# Redesigning a minibinder against an SMI1/KNR4 family protein

The target was an SMI1/KNR4 family protein from Gottfriedia, possibly a single domain of it, and the binder was a helical minibinder of 74 residues. All structures and effects described here were computed, and none was confirmed by experiment.

Target sequence: MNLSNLNIDIINKGASKKEVCIVEQELDCTLPVVYINLLQHANGFLTDEGVLIYGTQELVERNLTYEVSKYATGYVAIGDDSGGTVFLMLQGKESSQLISIDVGDMNPANGIVLSPDLFEWITEGCPLPE

Starting design: RRSAWLLLKERLGFDVAKDYKKMREKGLTKEDVEAVVNSDEVRSLFSSEREYEKFREKYLKMVGGFAKRIAEEQ

The predicted pose of the binder on its target:
């Protein structure tokens, strides 16, 4: 996982397998392997531009507060832009596509595809659309 | 852009995007939030009217969606 194109404000040490397992159980959610790999490399981070990727200590609370299971069934929120946009992924081990959506209207059909692959998006510096 | 989000958090006392249920707890209506968003203080953070209007539209759409959720919960 290459984070060199990011202007990191805050970054956390990688999560253990146990920490990941606990959050999957608490959310009743199968996380994408690409996101698990990111969590094990860096357990959440915040860029200078406000891109926040949730770590295991935030993931459950953020998904419950936003009511993702109710409004975007089958998805999991893995971050936000610190400005009203939430990043969603479809649940499942092979899921890779990253969608952005208005936190006040969390219907995935209205989302914009940020990237076909979370890993690629991170490598490119977490670009956000204009 | 982050400056406008931070200013609104300061003026409202909470981050609407992160903690929308505090609108109900504080008795804030959509109109109360809109008045703060329309203030000269917020407008002054933007270099152009176009950028302010893009921000205002996005922010108030978000607020409207949250107000709808709050109304549905009774």
């Amino acid at each position: 996982m290459n984070l060199s194109n990011l202007n990191i404000d805050i970054i956390n040490k990688g999560a253990s397998k146990k920490e990941v397992c606990i959050v999957e159980q608490e959310l009743d959610c199968t996380l994408p392997v690409v996101y698990i790999n990111l969590l094990q490399h860096a357990n959440g981070f915040l860029t200078d531009e406000g891109v926040l990727i949730y770590g295991t200590q935030e993931l459950v609370e953020r998904n419950l507060t936003y009511e993702v299971s109710k409004y975007a069934t089958g998805y999991v929120a893995i971050g936000d832009d610190s400005g009203g946009t939430v990043f969603l992924m479809l649940q499942g081990k092979e899921s890779s596509q990253l969608i952005s959506i208005d936190v006040g209207d969390m219907n995935p059909a209205n989302g914009i595809v940020l990237s076909p692959d979370l890993f690629e998006w991170i490598t490119e510096g977490c670009p956000l659309p204009e | 852009r982050r400056s406008a989000w931070l200013l609104l958090k300061e003026r409202l006392g909470f981050d609407v995007a992160k903690d929308y249920k505090k609108m109900r707890e504080k008795g804030l209506t959509k109109e109360d939030v809109e008045a703060v968003v329309n203030s000269d203080e917020v407008r002054s953070l933007f270099s152009s009217e176009r950028e302010y209007e893009k921000f205002r539209e996005k922010y108030l759409k978000m607020v409207g969606g949250f107000a709808k959720r709050i109304a549905e919960e009774q």

The binder met the target mainly through helices 1, 2 and 5. Near its N-terminus, Arg2 rested against target Gly50, and Trp5 against target Gly83 and Gly84. On helix 2, Lys18 formed a salt bridge with target Asp80, and Tyr20 hydrogen-bonded to target Glu67. Helix 5 placed Lys58 at target Asp81 and Thr85, Met62 and Phe66 against target Val103, and Arg69 beside target Tyr71. Throughout, residues belong to the binder unless marked as the target's.

## Candidate 1

W5Y/E57R was predicted to weaken binding. Tyr5 stayed against target Gly83 and exchanged tryptophan's packing on target Gly84 for a backbone hydrogen bond. Position 57 had no lasting contact before or after, so the contacts offered no clear explanation. The starting design remained the best design so far.

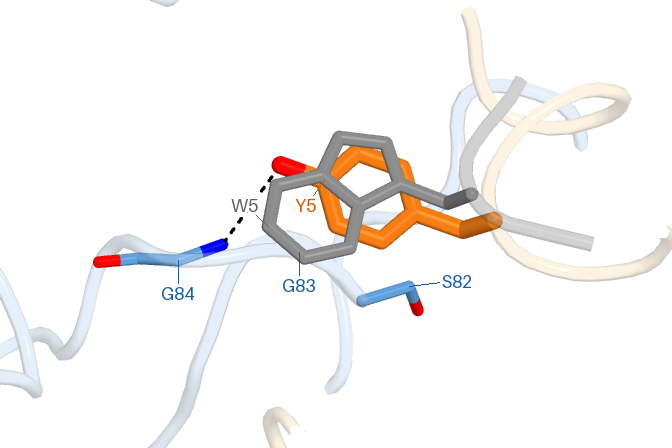
W5Y beside target Ser82, Gly83 and Gly84, with the old side chain gray, the new one orange and target residues blue. The close-ups each come from a single predicted structure, whose polar contacts are dashed; the text follows the consensus of the predictions, so the two can differ.

## Candidate 2

K18S/Y20F/R69V was expected to be a much weaker binder, and could not be placed reliably. Serine lacked Lys18's charge, phenylalanine lacked the hydroxyl for target Glu67, and valine could not reproduce Arg69's hydrogen bonds to the target backbone. Any of these losses might have mattered.

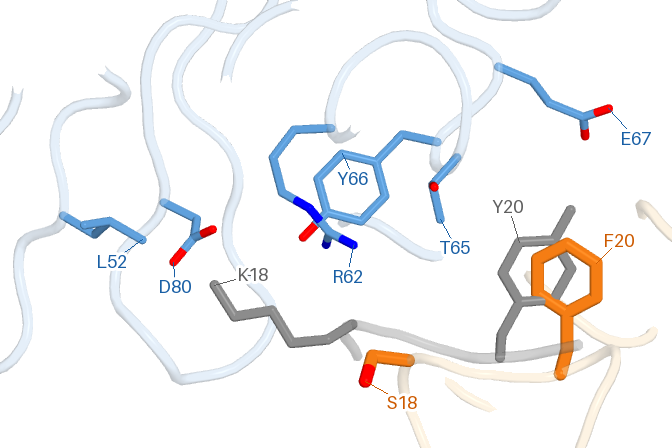
K18S and Y20F overlaid on the earlier pose, near target Arg62, Glu67 and Asp80.

## Candidate 3

W5N/K54E was predicted to bind more weakly. Asn5 only grazed target Ser82 and Gly83, and reversing the charge at 54 removed a salt bridge to target Glu130. Glycines leave backbone exposed, which a flat ring probably covers better than a small amide.

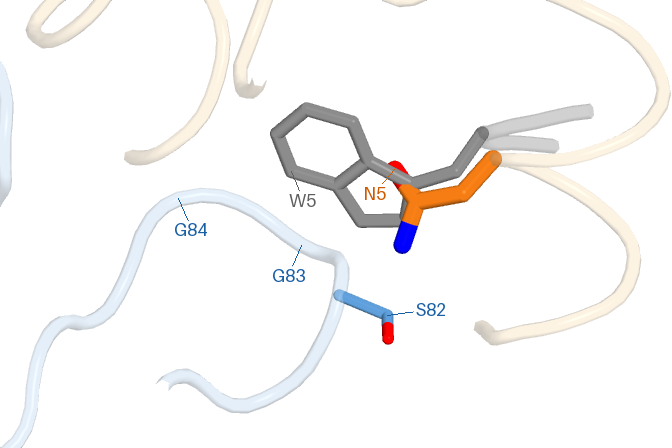
W5N beside target Ser82, Gly83 and Gly84.

## Candidate 4

K18N/Y20D/K58Q was predicted to weaken binding greatly, leaving the binder's position uncertain. It removed lysines that had paired with target Asp80 and Asp81 and put an acid where Tyr20 had met target Glu67. That shift toward negative charge plausibly suited this acidic surface poorly.

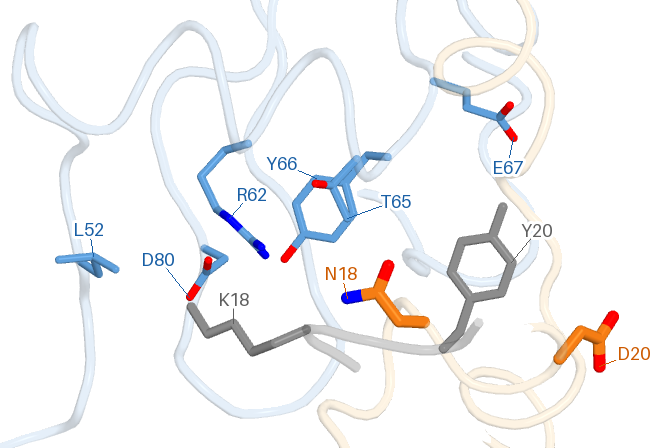
K18N and Y20D overlaid on the earlier pose, near target Arg62, Glu67 and Asp80.

## Candidate 5

K21R/K58T was expected to be a weaker binder. Arg21 gained a salt bridge to target Glu67, but the short, neutral Thr58 lost lysine's links to target Asp81 and Thr85. The loss apparently outweighed the gain.

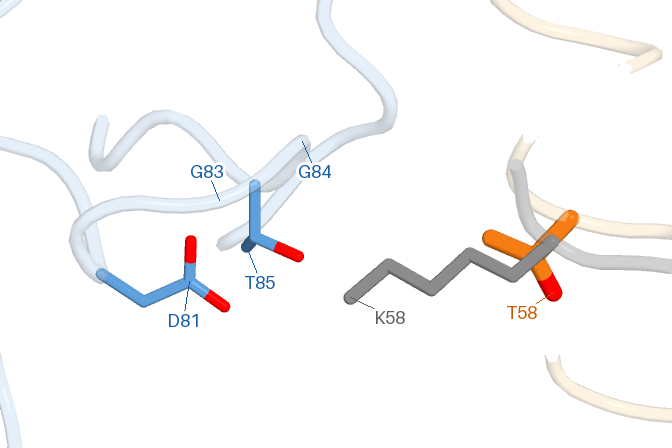
K58T near target Asp81 and Thr85.

## Candidate 6

For Y20F/F66M, the prediction was weaker binding. Without its hydroxyl, residue 20 lost the hydrogen bond to target Glu67. Met66 still touched target Val103 but no longer covered target Gly104. Even these conservative replacements each gave up a contact.

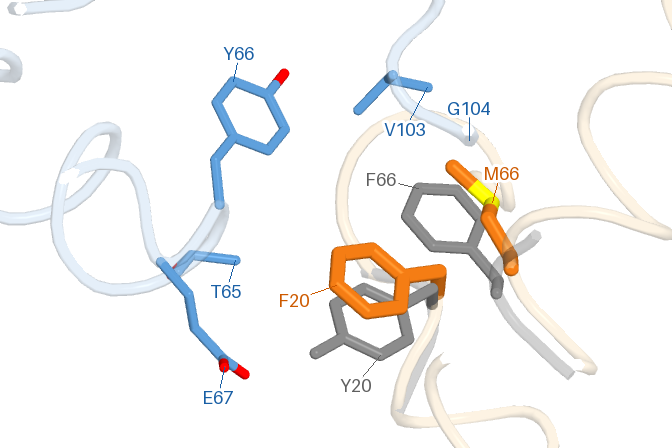
F66M and Y20F near target Glu67, Val103 and Gly104.

## Candidate 7

K61H/G65Y/F66N was predicted to bind far more weakly, and no dependable complex emerged. Lys61 and Gly65 had lightly brushed target Asp102 and Gly104, respectively. Tyrosine may have crowded that loop, while asparagine removed the neighbouring nonpolar ring.

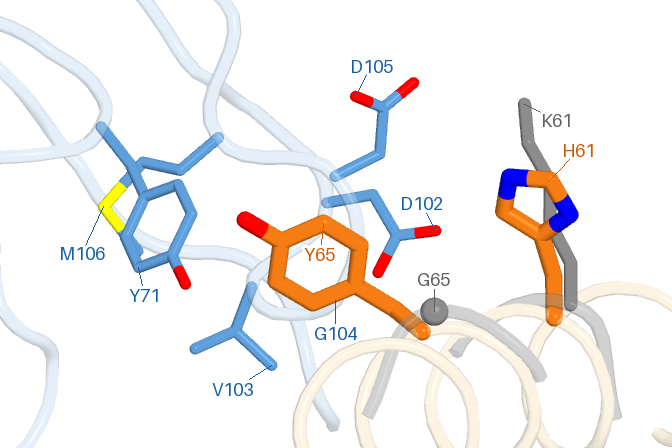
G65Y and K61H overlaid on the earlier pose, near target Asp102, Val103 and Gly104.

## Candidate 8

R1E/A17N/K21W was expected to be a far weaker binder, with no reliable placement. Arg1 and Lys21 had been near target Glu49 and Glu67, and Ala17 near target Tyr66, Gly84 and Val103. These contacts were faint, but lost positive charge or added bulk could have contributed.

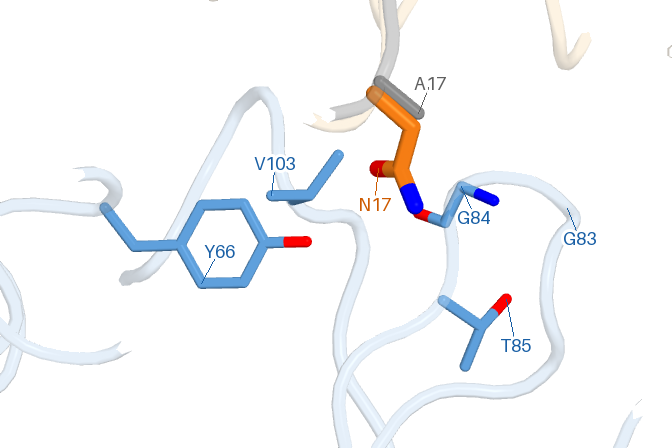
A17N overlaid on the earlier pose, near target Tyr66, Gly84 and Val103.

## Candidate 9

A17H/M62K/F66Q was predicted to weaken binding sharply, and the arrangement became uncertain. Met62 and Phe66 had both covered target Val103. Charged and polar substitutes were probably poor partners for valine, and histidine also enlarged position 17.

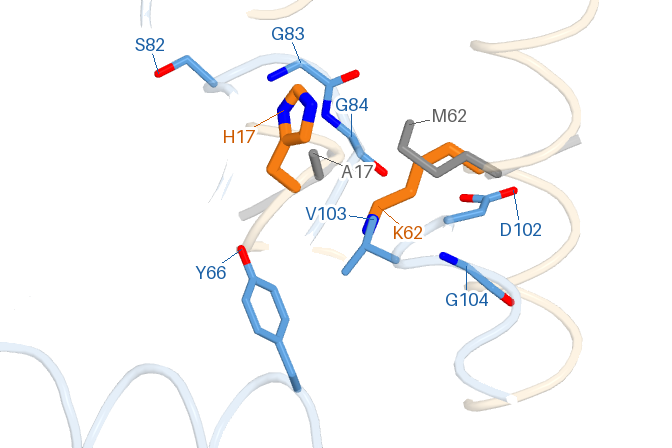
A17H and M62K overlaid on the earlier pose, near target Tyr66 and Val103.

## Candidate 10

R2Y/K18W/M62F was predicted to bind much more weakly, without a trustworthy pose. Rigid rings replaced flexible side chains that had met target Gly50, Asp80 and Val103, respectively. Although Phe62 remained nonpolar, its shape may have fitted poorly, but its effect was not isolated.

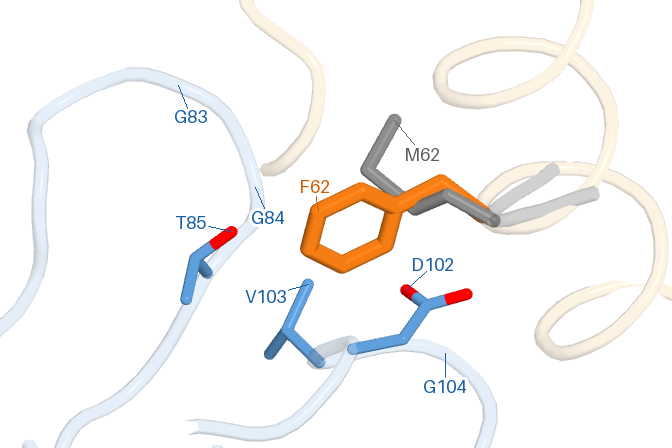
M62F overlaid on the earlier pose, near target Gly84 and Val103.

## Candidate 11

W5Y/M62S/R69M was expected to be a much weaker binder, again with uncertain placement. Tyrosine kept a ring at position 5, but serine offered little surface to target Val103. Methionine's side chain could not donate Arg69's hydrogen bonds to the backbone of target Tyr66 and Val103.

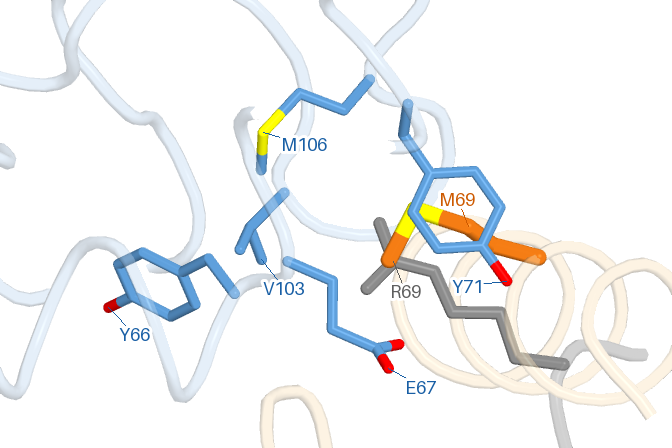
R69M overlaid on the earlier pose, near target Tyr66, Tyr71 and Val103.

## Candidate 12

R1M/R2Y was predicted to leave binding essentially unchanged. Met1 lost a faint contact with target Glu49, and Tyr2 leaned on target Ser82 instead of Gly50. The N-terminus seemed tolerant in this pose, and the starting design was still the best design so far.

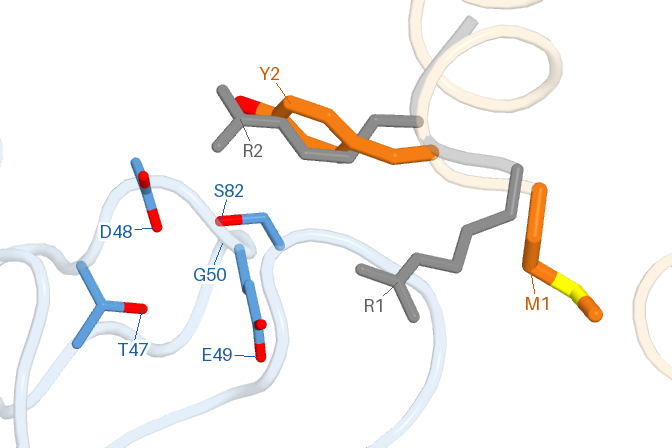
R2Y and R1M near target Glu49, Gly50 and Ser82.

## Candidate 13

D19I/E25D/Y59L was predicted to strengthen binding and became the best design so far. Asp19 had grazed target Arg62, yet none of the new side chains held a lasting target contact. The binder shifted instead: Arg2 gained salt bridges to target Asp9 and Asp48, and Ser3 formed a backbone hydrogen bond with target Asp48. Meanwhile Lys18 lost its bonds to target Arg62 and Asp80, and Trp5 left target Gly84. The benefit was probably indirect and could not be assigned to one replacement.

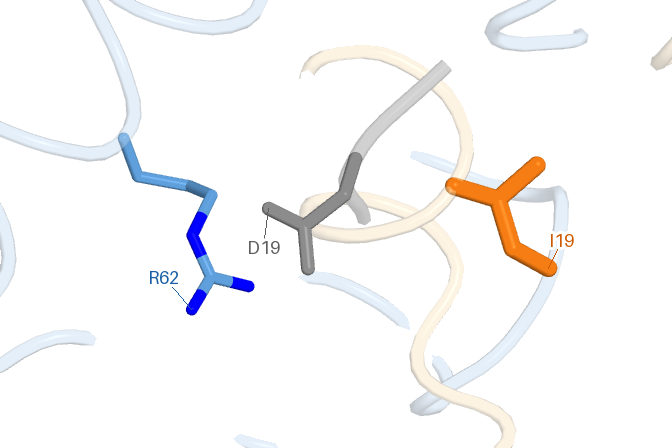
D19I near target Arg62.

## Candidate 14

Against this new reference, L6H/A17L was predicted to bind far more weakly. Leu6 had nestled among target Leu46, Asp48, Gly50 and Ser82, whereas His6 lay against target Asp9 and Ile10. Leu17 touched more of the target helix but lost alanine's backbone hydrogen bond to target Tyr66. The binder moved and Arg2's salt bridges disappeared, suggesting that the new side chains did not fit the previous pose.

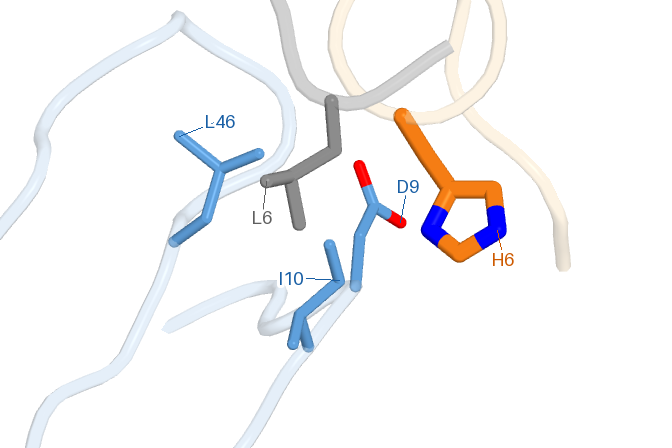
L6H near target Asp9, Ile10 and Leu46, with the old binder overlaid on the new pose.

## Candidate 15

A17T/I19M/G65E was expected to be a weaker binder. Thr17 still hydrogen-bonded to target Tyr66, Met19 stayed clear of the target, and Glu65 pressed against target Gly104. Arg24, however, lost its salt bridge to target Glu67. Added bulk at 17 or 65 may have disturbed the fit.

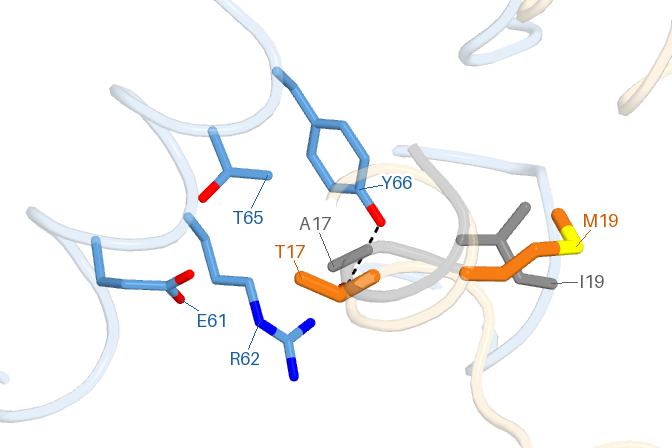
A17T and I19M near target Arg62, Thr65 and Tyr66.

## Candidate 16

A17R/K58L/F66S was predicted to weaken binding severely, and no reliable pose was found. It put a long cation where alanine had touched target Arg62, removed the hydrogen-bond donor for target Thr85, and stripped the ring from target Val103 and Gly104. Each was a plausible cost.

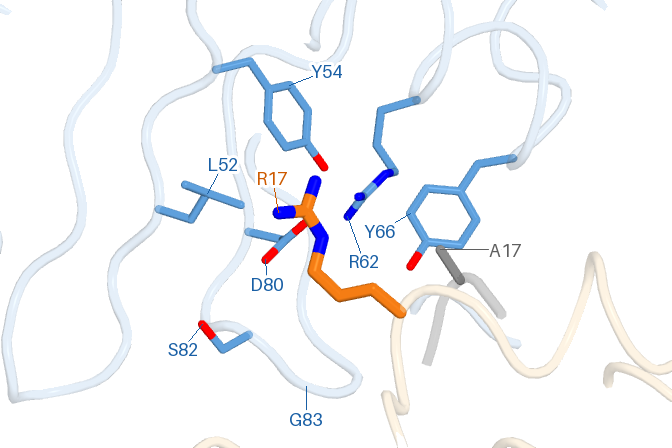
A17R overlaid on the earlier pose, near target Arg62 and Tyr66.

## Candidate 17

With L6T/R69V, binding was predicted to be much weaker. Thr6 hydrogen-bonded to target Asp9 but abandoned leucine's site around target Leu46. Val69 touched target Gly104, losing arginine's contact with target Tyr71 and its bonds to the backbone of target Val103 and Gly104. Both side chains were probably too short for their predecessors' roles.

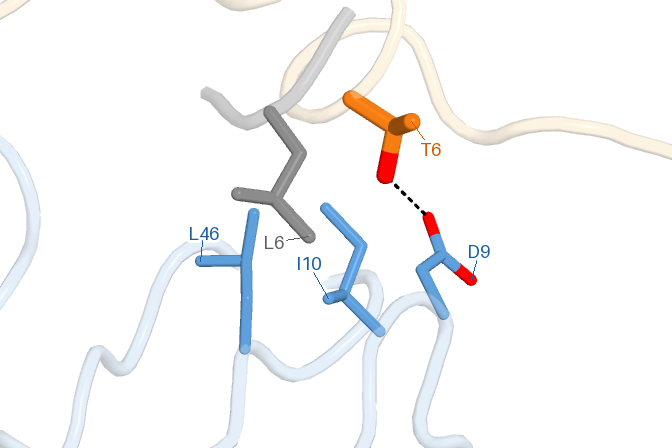
L6T near target Asp9, Ile10 and Leu46, with the old binder overlaid on the new pose.

## Candidate 18

R2K/L6M/F66N was predicted to bind more weakly. Lys2 touched target Asp48 but made neither of arginine's salt bridges, so charge alone seemed insufficient. Met6 preserved contact with target Leu46 and Gly50, while Asn66 let go of target Val103 and Gly104. Tyr20 also lost its bond to target Glu67.

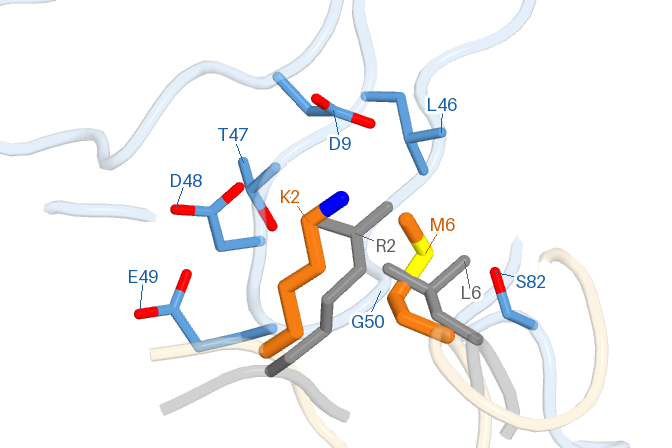
L6M and R2K near target Asp9, Leu46, Asp48 and Gly50.

## Candidate 19

W5Y/V16P was predicted to bind more tightly and was carried forward. Tyr5 kept tryptophan's contacts with target Ser82 and Gly83. Val16 had touched target Tyr66 and Gly83, whereas Pro16 lay along target Ser82, Gly83 and Gly84. Proline often suits the start of a helix, and its ring may have matched this flat loop. Since W5Y also appeared in weakened candidates, proline was the likelier contributor, although neither was tested alone.

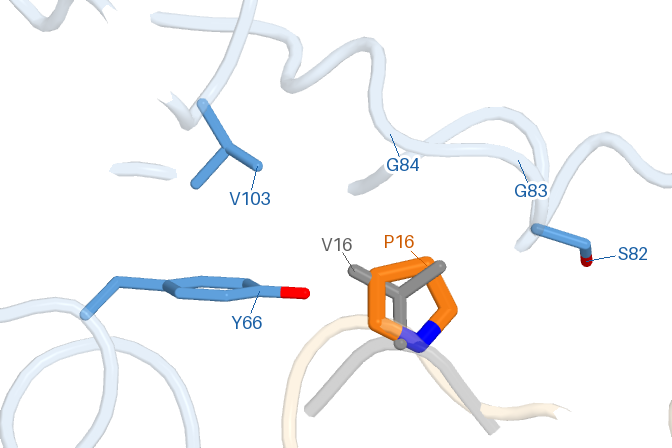
V16P near target Tyr66, Ser82, Gly83 and Gly84.

## The resulting design

Candidate 19 was the best overall, combining W5Y/V16P with D19I/E25D/Y59L. Its interface was modelled with confidence, and it was predicted to bind far more tightly than the starting design.

Final design: RRSAYLLLKERLGFDPAKIYKKMRDKGLTKEDVEAVVNSDEVRSLFSSEREYEKFREKLLKMVGGFAKRIAEEQ

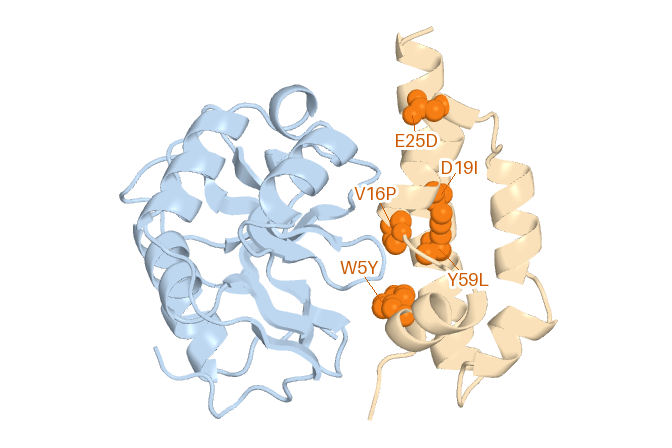
The final complex, with the target pale blue, the binder pale orange and side chains that differ from the start as orange spheres.

## What this target wants from a binder

The predictions favored nonpolar cover for the target's exposed patches: Leu6 at target Leu46, an aromatic residue at 5 with Pro16 along the target's Ser82–Gly84 loop, and Met62 and Phe66 over target Val103. Beside target Arg62 and Tyr66 they favored the small Ala17, as every candidate that enlarged it fared worse.

They also favored long hydrogen-bond donors: Arg2 at target Asp9, Tyr20 and Arg24 at target Glu67, Lys58 at target Asp81 and Thr85, and Arg69 at the backbone of target Val103 and Gly104.

The predictions argued against polar residues at 6, 62 and 66, bulk at 17, and shorter or neutral side chains at 58 and 69. Because the replacements came in groups, these preferences remained inferences, and positions with little direct contact could still influence how the binder sat.